# Fitting a minibinder to the acidic face of Regulator of ribonuclease activity B

The binder covered a broad surface of Regulator of ribonuclease activity B, made of several strands, their adjoining loops and a flanking helix. Glutamates and aspartates dominated this face, with nonpolar and aromatic side chains scattered among them. All structures and outcomes here are model predictions, and experiments might tell a different story.

Target sequence: MAYEALLEEQREETRLIIEELLEDGSDPDALYTIEHHLSCNNFDSLEKAAVDAFKLGYEVTEPEELELEDGSTVMCVDILSESALKPELIDAQVEQLVNLVGKYNVDYDGWGTYFEDPDAEDEDDGEEIDDEDDDGVRH

Starting binder, 84 residues: QKESRRSILKRLIREGKLPIPKDLLEFYVLYRYVGFQVKSEEEILKKLSEESFLKKLKKILERRLDEETAERIIKKIKKIIENQ

At the outset, the binder's first two helices made most of the contacts. Helix 1 lay near target Glu64, Cys76 and Asp78, while helix 2 stretched from target Leu66 across His37 to Ile17 and Leu21. Each variant was built on the best design so far, the incumbent, and compared with it.

## 1. Ser40 to Asn

Changing binder Ser40 to Asn left predicted affinity essentially unchanged. Neither residue at this loop position made lasting contact with the target, so the polar swap probably had little to act on. The starting design remained the incumbent.

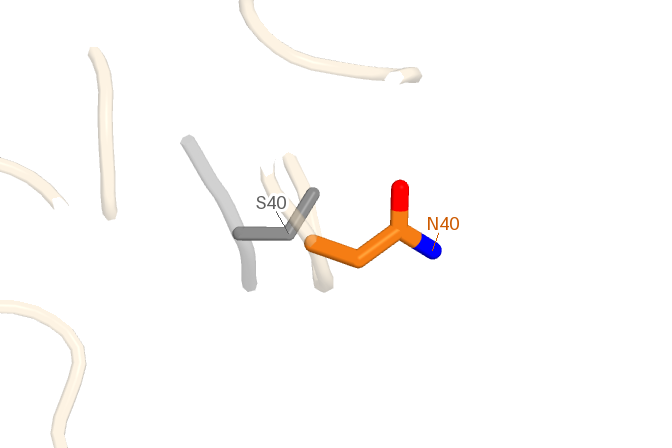
Binder Ser40 to Asn, with the old side chain gray and the new one orange; target residues, blue in the close-ups, are too distant to appear here. In every panel, a dashed line is a polar contact in that particular model; the discussion ignores those that don't recur across predictions.

## 2. Phe27 to Met

Predicted affinity decreased when binder Phe27, in helix 2, was changed to Met. Both side chains rested against target Leu66, so the contacts alone do not explain the loss. A rigid ring may cover that leucine better than a flexible chain does. Phe27 stayed.

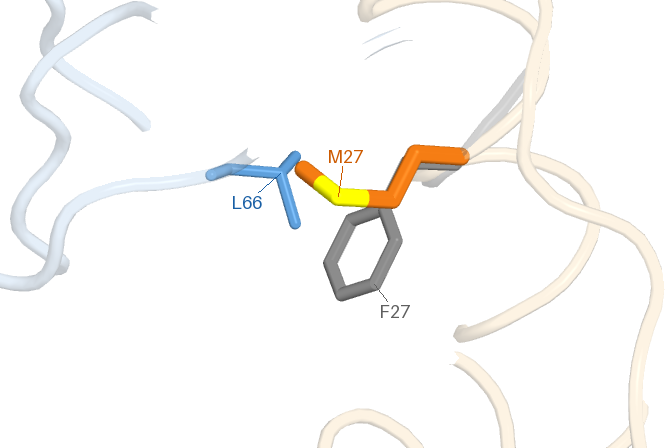
Binder Phe27 to Met beside target Leu66, with the old binder laid onto the new pose.

## 3. Pro21 to Ile and Phe36 to Tyr

Together, binder Pro21 to Ile and Phe36 to Tyr were expected to reduce affinity sharply. Pro21, in the loop after helix 1, had formed a backbone-to-backbone hydrogen bond with target Glu69, and Phe36 in helix 2 had leaned on target Leu21. The variant could not be placed reliably on the target, leaving its contacts and the responsible substitution unknown. Neither was kept.

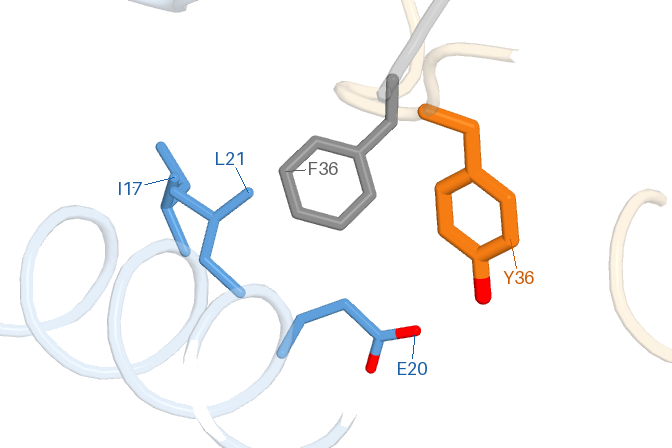
Binder Phe36 to Tyr near target Ile17, Glu20 and Leu21, with the variant laid onto the earlier design's pose.

## 4. Arg6 to Ile and Ser7 to Gly

Binder Arg6 to Ile and Ser7 to Gly, both in helix 1, made little difference to predicted affinity. Arg6 had touched target Cys76 and Val77 and formed a salt bridge with Asp78; Ile6 instead met target Tyr114, adding a backbone hydrogen bond. Gly7 only grazed target Glu64, to which the serine had hydrogen-bonded, while binder Arg64 gained a salt bridge to target Glu20. Gains and losses may have cancelled, and the incumbent stood.

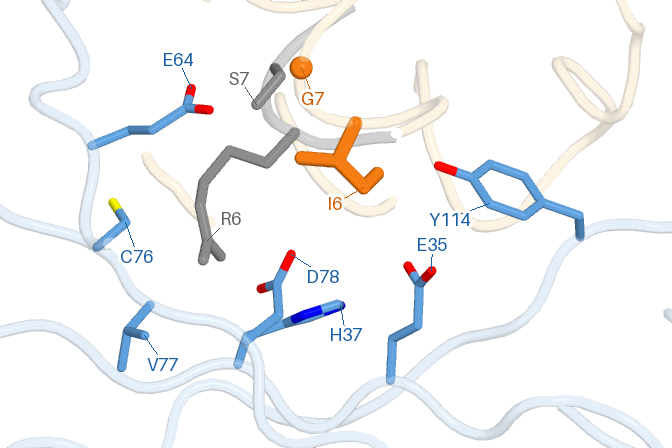
Binder Arg6 to Ile and Ser7 to Gly, with target Glu64, Cys76, Val77, Asp78 and Tyr114.

## 5. Tyr28 to Met

With binder Tyr28 changed to Met, predicted affinity held about level. Methionine kept this helix 2 position in touch with target His37 and Asp109, suggesting that an uncharged chain could substitute for the ring in this pose. Elsewhere, binder Arg6 reached target His37 and binder Phe36 reached target Gly112. The substitution was not carried forward.

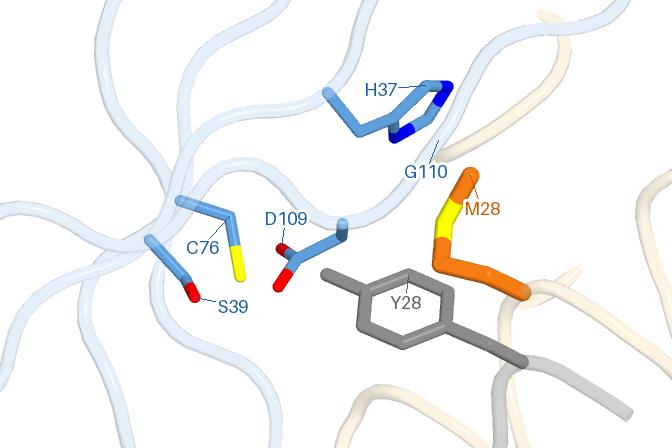
Binder Tyr28 to Met near target His37, Asp109 and Gly110.

## 6. Arg6 to Phe and Phe36 to Gln

Predicted affinity increased with binder Arg6 to Phe and Phe36 to Gln. The binder shifted, and Phe6 lay against target Cys76 without the arginine's salt bridge to Asp78. Position 36 exchanged target Leu21 for Tyr114. An aromatic ring plausibly suited the nonpolar cysteine, and glutamine the partly polar tyrosine, but their contributions could not be separated. This variant became the incumbent.

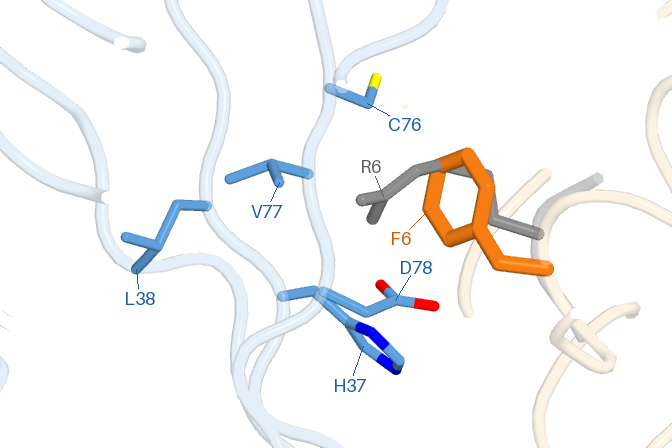
Binder Arg6 to Phe among target His37, Cys76, Val77 and Asp78.

## 7. Pro21 to Ala and Arg64 to Val

A large decrease in predicted affinity followed binder Pro21 to Ala and Arg64 to Val. Ala21 preserved the backbone hydrogen bond to target Glu69, but Val64 in helix 4 could not replace the arginine's salt bridge to target Glu13. The pose moved, and binder Tyr31 lost its hydrogen bond to target Glu35. Removing the charge is a plausible cause, though it was not tested alone. Both substitutions were discarded.

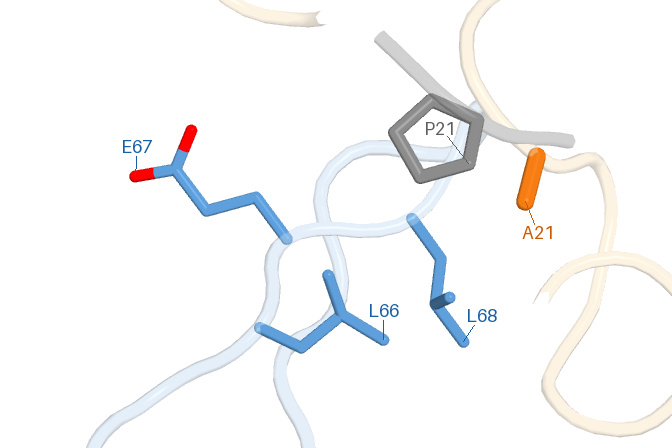
Binder Pro21 to Ala alongside target Leu66, Glu67 and Leu68.

## 8. Ser4 to His and Pro21 to Arg

The pairing of binder Ser4 to His with Pro21 to Arg was expected to reduce affinity greatly. Ser4, just ahead of helix 1, had no persistent partner, while Pro21 had supplied the backbone link to target Glu69. No trustworthy arrangement of the complex emerged, so contacts cannot explain the result. The incumbent was retained.

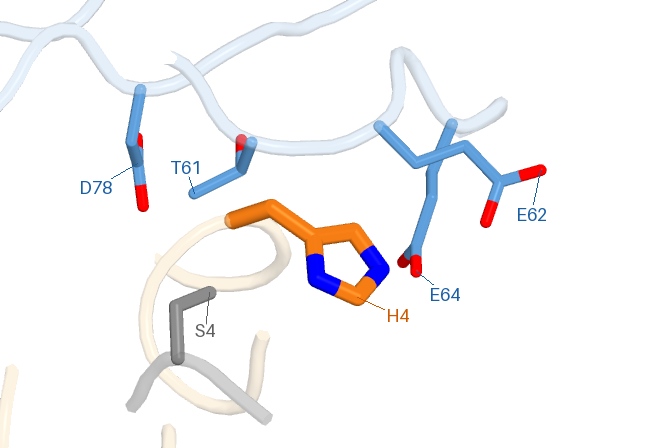
Binder Ser4 to His near target Thr61, Glu62, Glu64 and Asp78, with the variant laid onto the earlier design's pose.

## 9. Gln37 to Ile and Ser40 to Tyr

Binder Gln37 to Ile and Ser40 to Tyr decreased predicted affinity. Gln37 in helix 2 had rested on target Phe115, whereas the branched isoleucine only brushed target Asp24, a poor partner for a hydrocarbon. Position 40 still made no lasting contact. In the shifted pose, binder Phe6 met target His37 and binder Tyr28 hydrogen-bonded to target Asp109, apparently without compensating. Neither substitution was adopted.

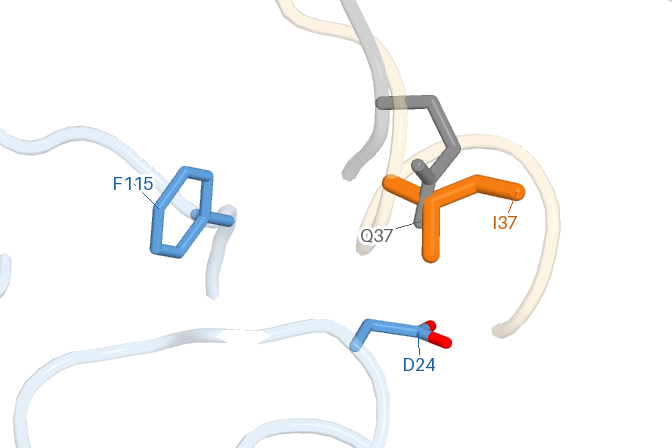
Binder Gln37 to Ile with target Asp24 and Phe115.

## 10. Lys10 to Tyr

On its own, binder Lys10 to Tyr was expected to enhance affinity. This helix 1 lysine had formed a salt bridge with target Glu64, hydrogen-bonded to the Glu65 backbone and touched Leu66. Tyrosine instead lay against target Glu64 and Cys76 and hydrogen-bonded to His37 and Asp78. Its broad ring with a polar tip probably suited this mixed patch.

The binder resettled, with its Ser4 meeting target Asp78 and its Arg5 and Phe6 meeting target Glu35. Binder Phe6, Ser7 and Tyr28 gave up contacts with target Cys76, Glu64 and His37, respectively. The variant took over as incumbent.

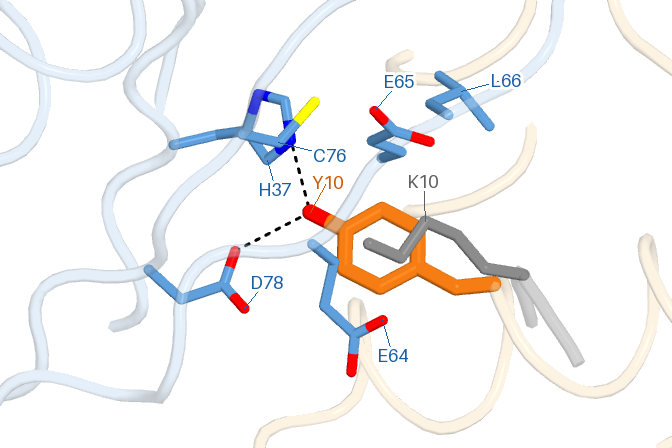
Binder Lys10 to Tyr among target His37, Glu64, Leu66, Cys76 and Asp78.

## 11. Pro21 to Met and Leu24 to Lys

Predicted affinity increased with the combination of binder Pro21 to Met and Leu24 to Lys. Met21 maintained the backbone bond to target Glu69. In helix 2, Lys24 kept the leucine's contact with target Val74 while adding a hydrogen bond to Ser39 and salt bridges to Asp107 and Asp109. A hydrocarbon stem ending in a positive charge fits that site well, although neither substitution was isolated.

Binder Tyr10 lost both hydrogen bonds but gained target Leu66, and binder Gln1 and Ile20 picked up target Glu62 and Glu67, respectively. Both substitutions passed into the new incumbent.

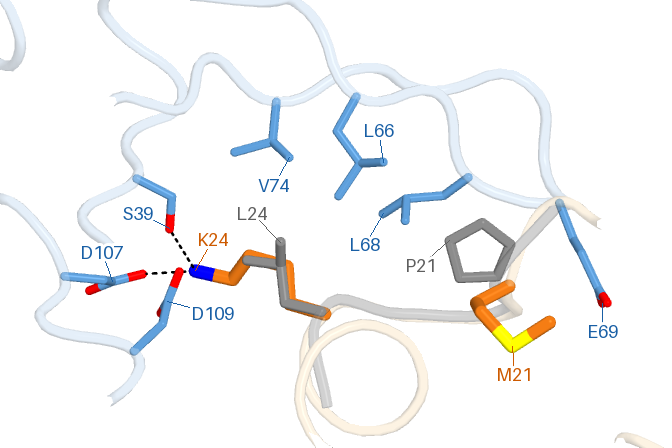
Binder Leu24 to Lys and Pro21 to Met, with target Ser39, Glu69, Val74, Asp107 and Asp109.

## 12. Ser7 to Arg and Tyr28 to Arg

Introducing binder Ser7 to Arg and Tyr28 to Arg decreased predicted affinity steeply. Arg7 formed a salt bridge with target Glu64, where serine had only skimmed Thr61 and Asp78. However, binder Tyr28 had been lying against target His37 and Gly110 and hydrogen-bonding to Glu13 and the Trp111 backbone. Arg28 offered only a hydrogen bond to the target Asp109 backbone. The pose shifted and binder Gln1, Lys2 and Ile20 lost contacts, so the new salt bridge seems to have been poor compensation. The incumbent stayed.

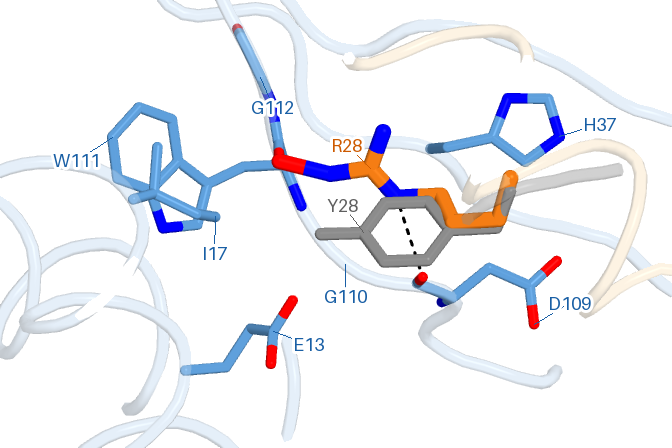
Binder Tyr28 to Arg among target Glu13, His37, Asp109, Gly110 and Trp111.

## 13. Phe6 to Tyr

Binder Phe6 to Tyr was expected to reduce affinity markedly. The ring still met target His37 and now touched Asp78 too. Binder Tyr10 regained its hydrogen bond to target His37 but left Cys76, and binder Gln1 and Lys2 lost target Glu62 and Leu80, respectively. The added hydroxyl may have disturbed the seating of helix 1, though with new contacts also appearing on helix 2, the size of the loss is hard to explain. Phe6 was kept.

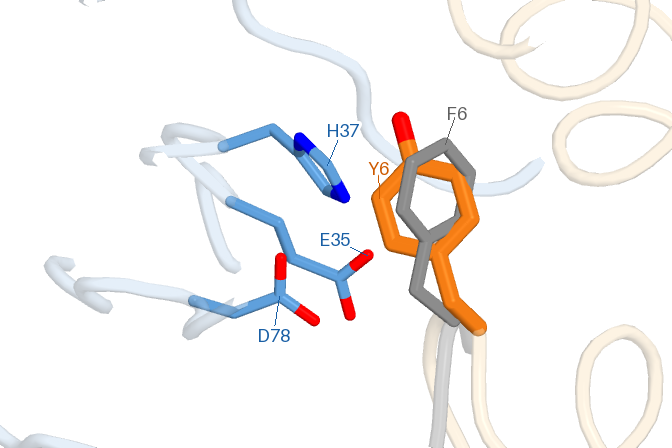
Binder Phe6 to Tyr beside target Glu35, His37 and Asp78.

## 14. Lys24 to Arg and Lys76 to Gln

Predicted affinity decreased substantially with binder Lys24 to Arg and Lys76 to Gln. Arg24 retained target Val74 and the salt bridge to Asp107, but lost Ser39 and Asp109, perhaps because its wider tip fitted less well. In helix 5, neutral Gln76 forfeited the salt bridge to target Glu69. The binder also shifted, losing contacts near its N-terminus. Either substitution could have been responsible, and both lysines remained.

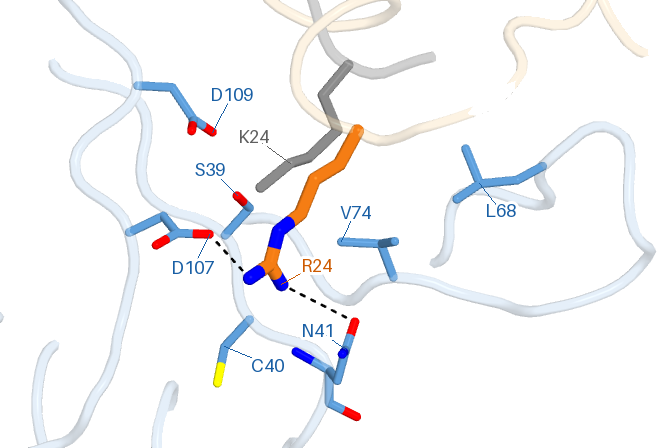
Binder Lys24 to Arg among target Ser39, Val74, Asp107 and Asp109.

## 15. Phe6 to Tyr and Ser40 to Asn

Combining binder Phe6 to Tyr with Ser40 to Asn decreased predicted affinity, though less than Tyr6 alone had. Tyr6 again touched target His37 and Asp78, and binder Tyr10 again hydrogen-bonded to target His37. This time binder Ile20 lost target Glu67 and binder Tyr28 lost target His37. Asn40 had no stable partner, so the contacts do not account for the milder penalty. The incumbent was unchanged.

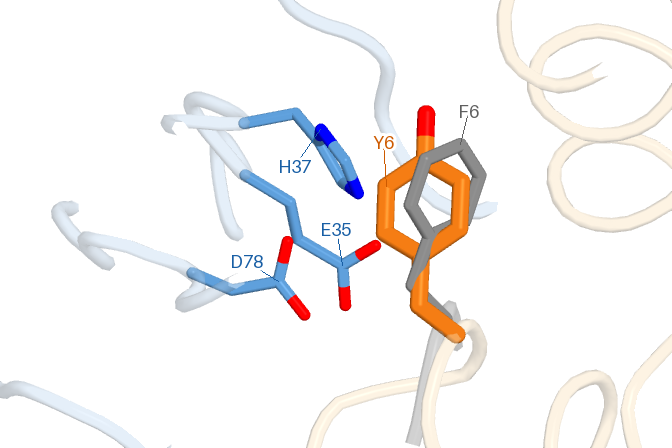
Binder Phe6 to Tyr in the double variant, with target Glu35, His37 and Asp78.

## 16. Tyr28 to Arg

By itself, binder Tyr28 to Arg was expected to reduce affinity severely. Arginine touched target His37 and Asp109 and hydrogen-bonded to the latter's backbone, but made no salt bridge and lost the tyrosine's bonds to target Glu13 and Trp111. Binder Arg5 also let go of target Glu35, and binder Tyr10 of target Cys76. Since methionine had been tolerated in the starting pose, the trouble may have been arginine's charge and shape as much as the missing ring. Tyr28 was retained.

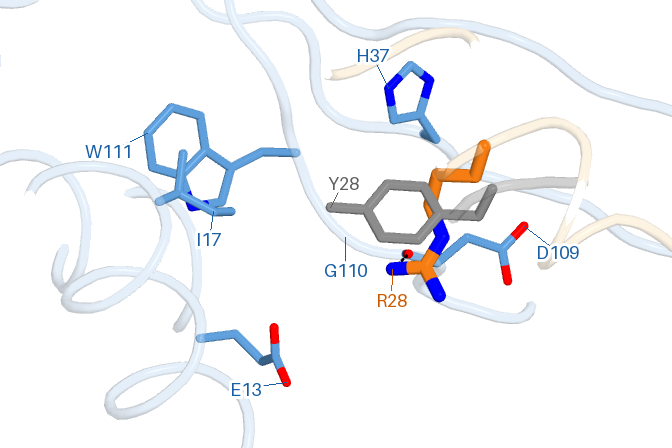
Binder Tyr28 to Arg as a single substitution, near target Glu13, His37, Asp109 and Trp111.

## The final design and what the target favors

The best design was variant 11, carrying Arg6 to Phe, Lys10 to Tyr, Pro21 to Met, Leu24 to Lys and Phe36 to Gln. Its predicted affinity was far higher than that of the start, and its interface was modelled with confidence.

Final binder: QKESRFSILYRLIREGKLPIMKDKLEFYVLYRYVGQQVKSEEEILKKLSEESFLKKLKKILERRLDEETAERIIKKIKKIIENQ

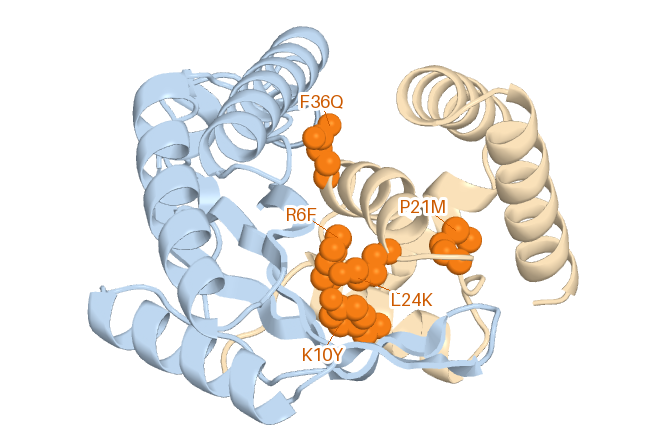
The final complex, with the target pale blue, the binder pale orange and the side chains that differ from the start as orange spheres.

The predictions favor aromatic side chains at the center of the interface: binder Phe6 on target His37, Tyr10 across target Glu64, Leu66 and Cys76, Phe27 on target Leu66, and Tyr28 between target His37 and Glu13. They also favor a lysine at binder position 24, reaching past target Val74 to Asp107 and Asp109. Backbone hydrogen bonds, from binder Met21 to target Glu69 and from binder Gln36 to target Phe115, secure the two ends. Around the rim, positive charges suit the glutamates, with binder Arg14 meeting target Glu64, Arg32 and Arg63 meeting target Glu20, Arg64 meeting target Glu13, and Arg72 and Lys76 meeting target Glu69.

The predictions argue against binder Tyr6, Met27 and Arg28 and, less certainly because they came in pairs, against Arg24, Ile37 or neutralizing positions 64 and 76. Despite its acidity, this target favored positive charge selectively, where it could reach a carboxylate without displacing a well-seated ring.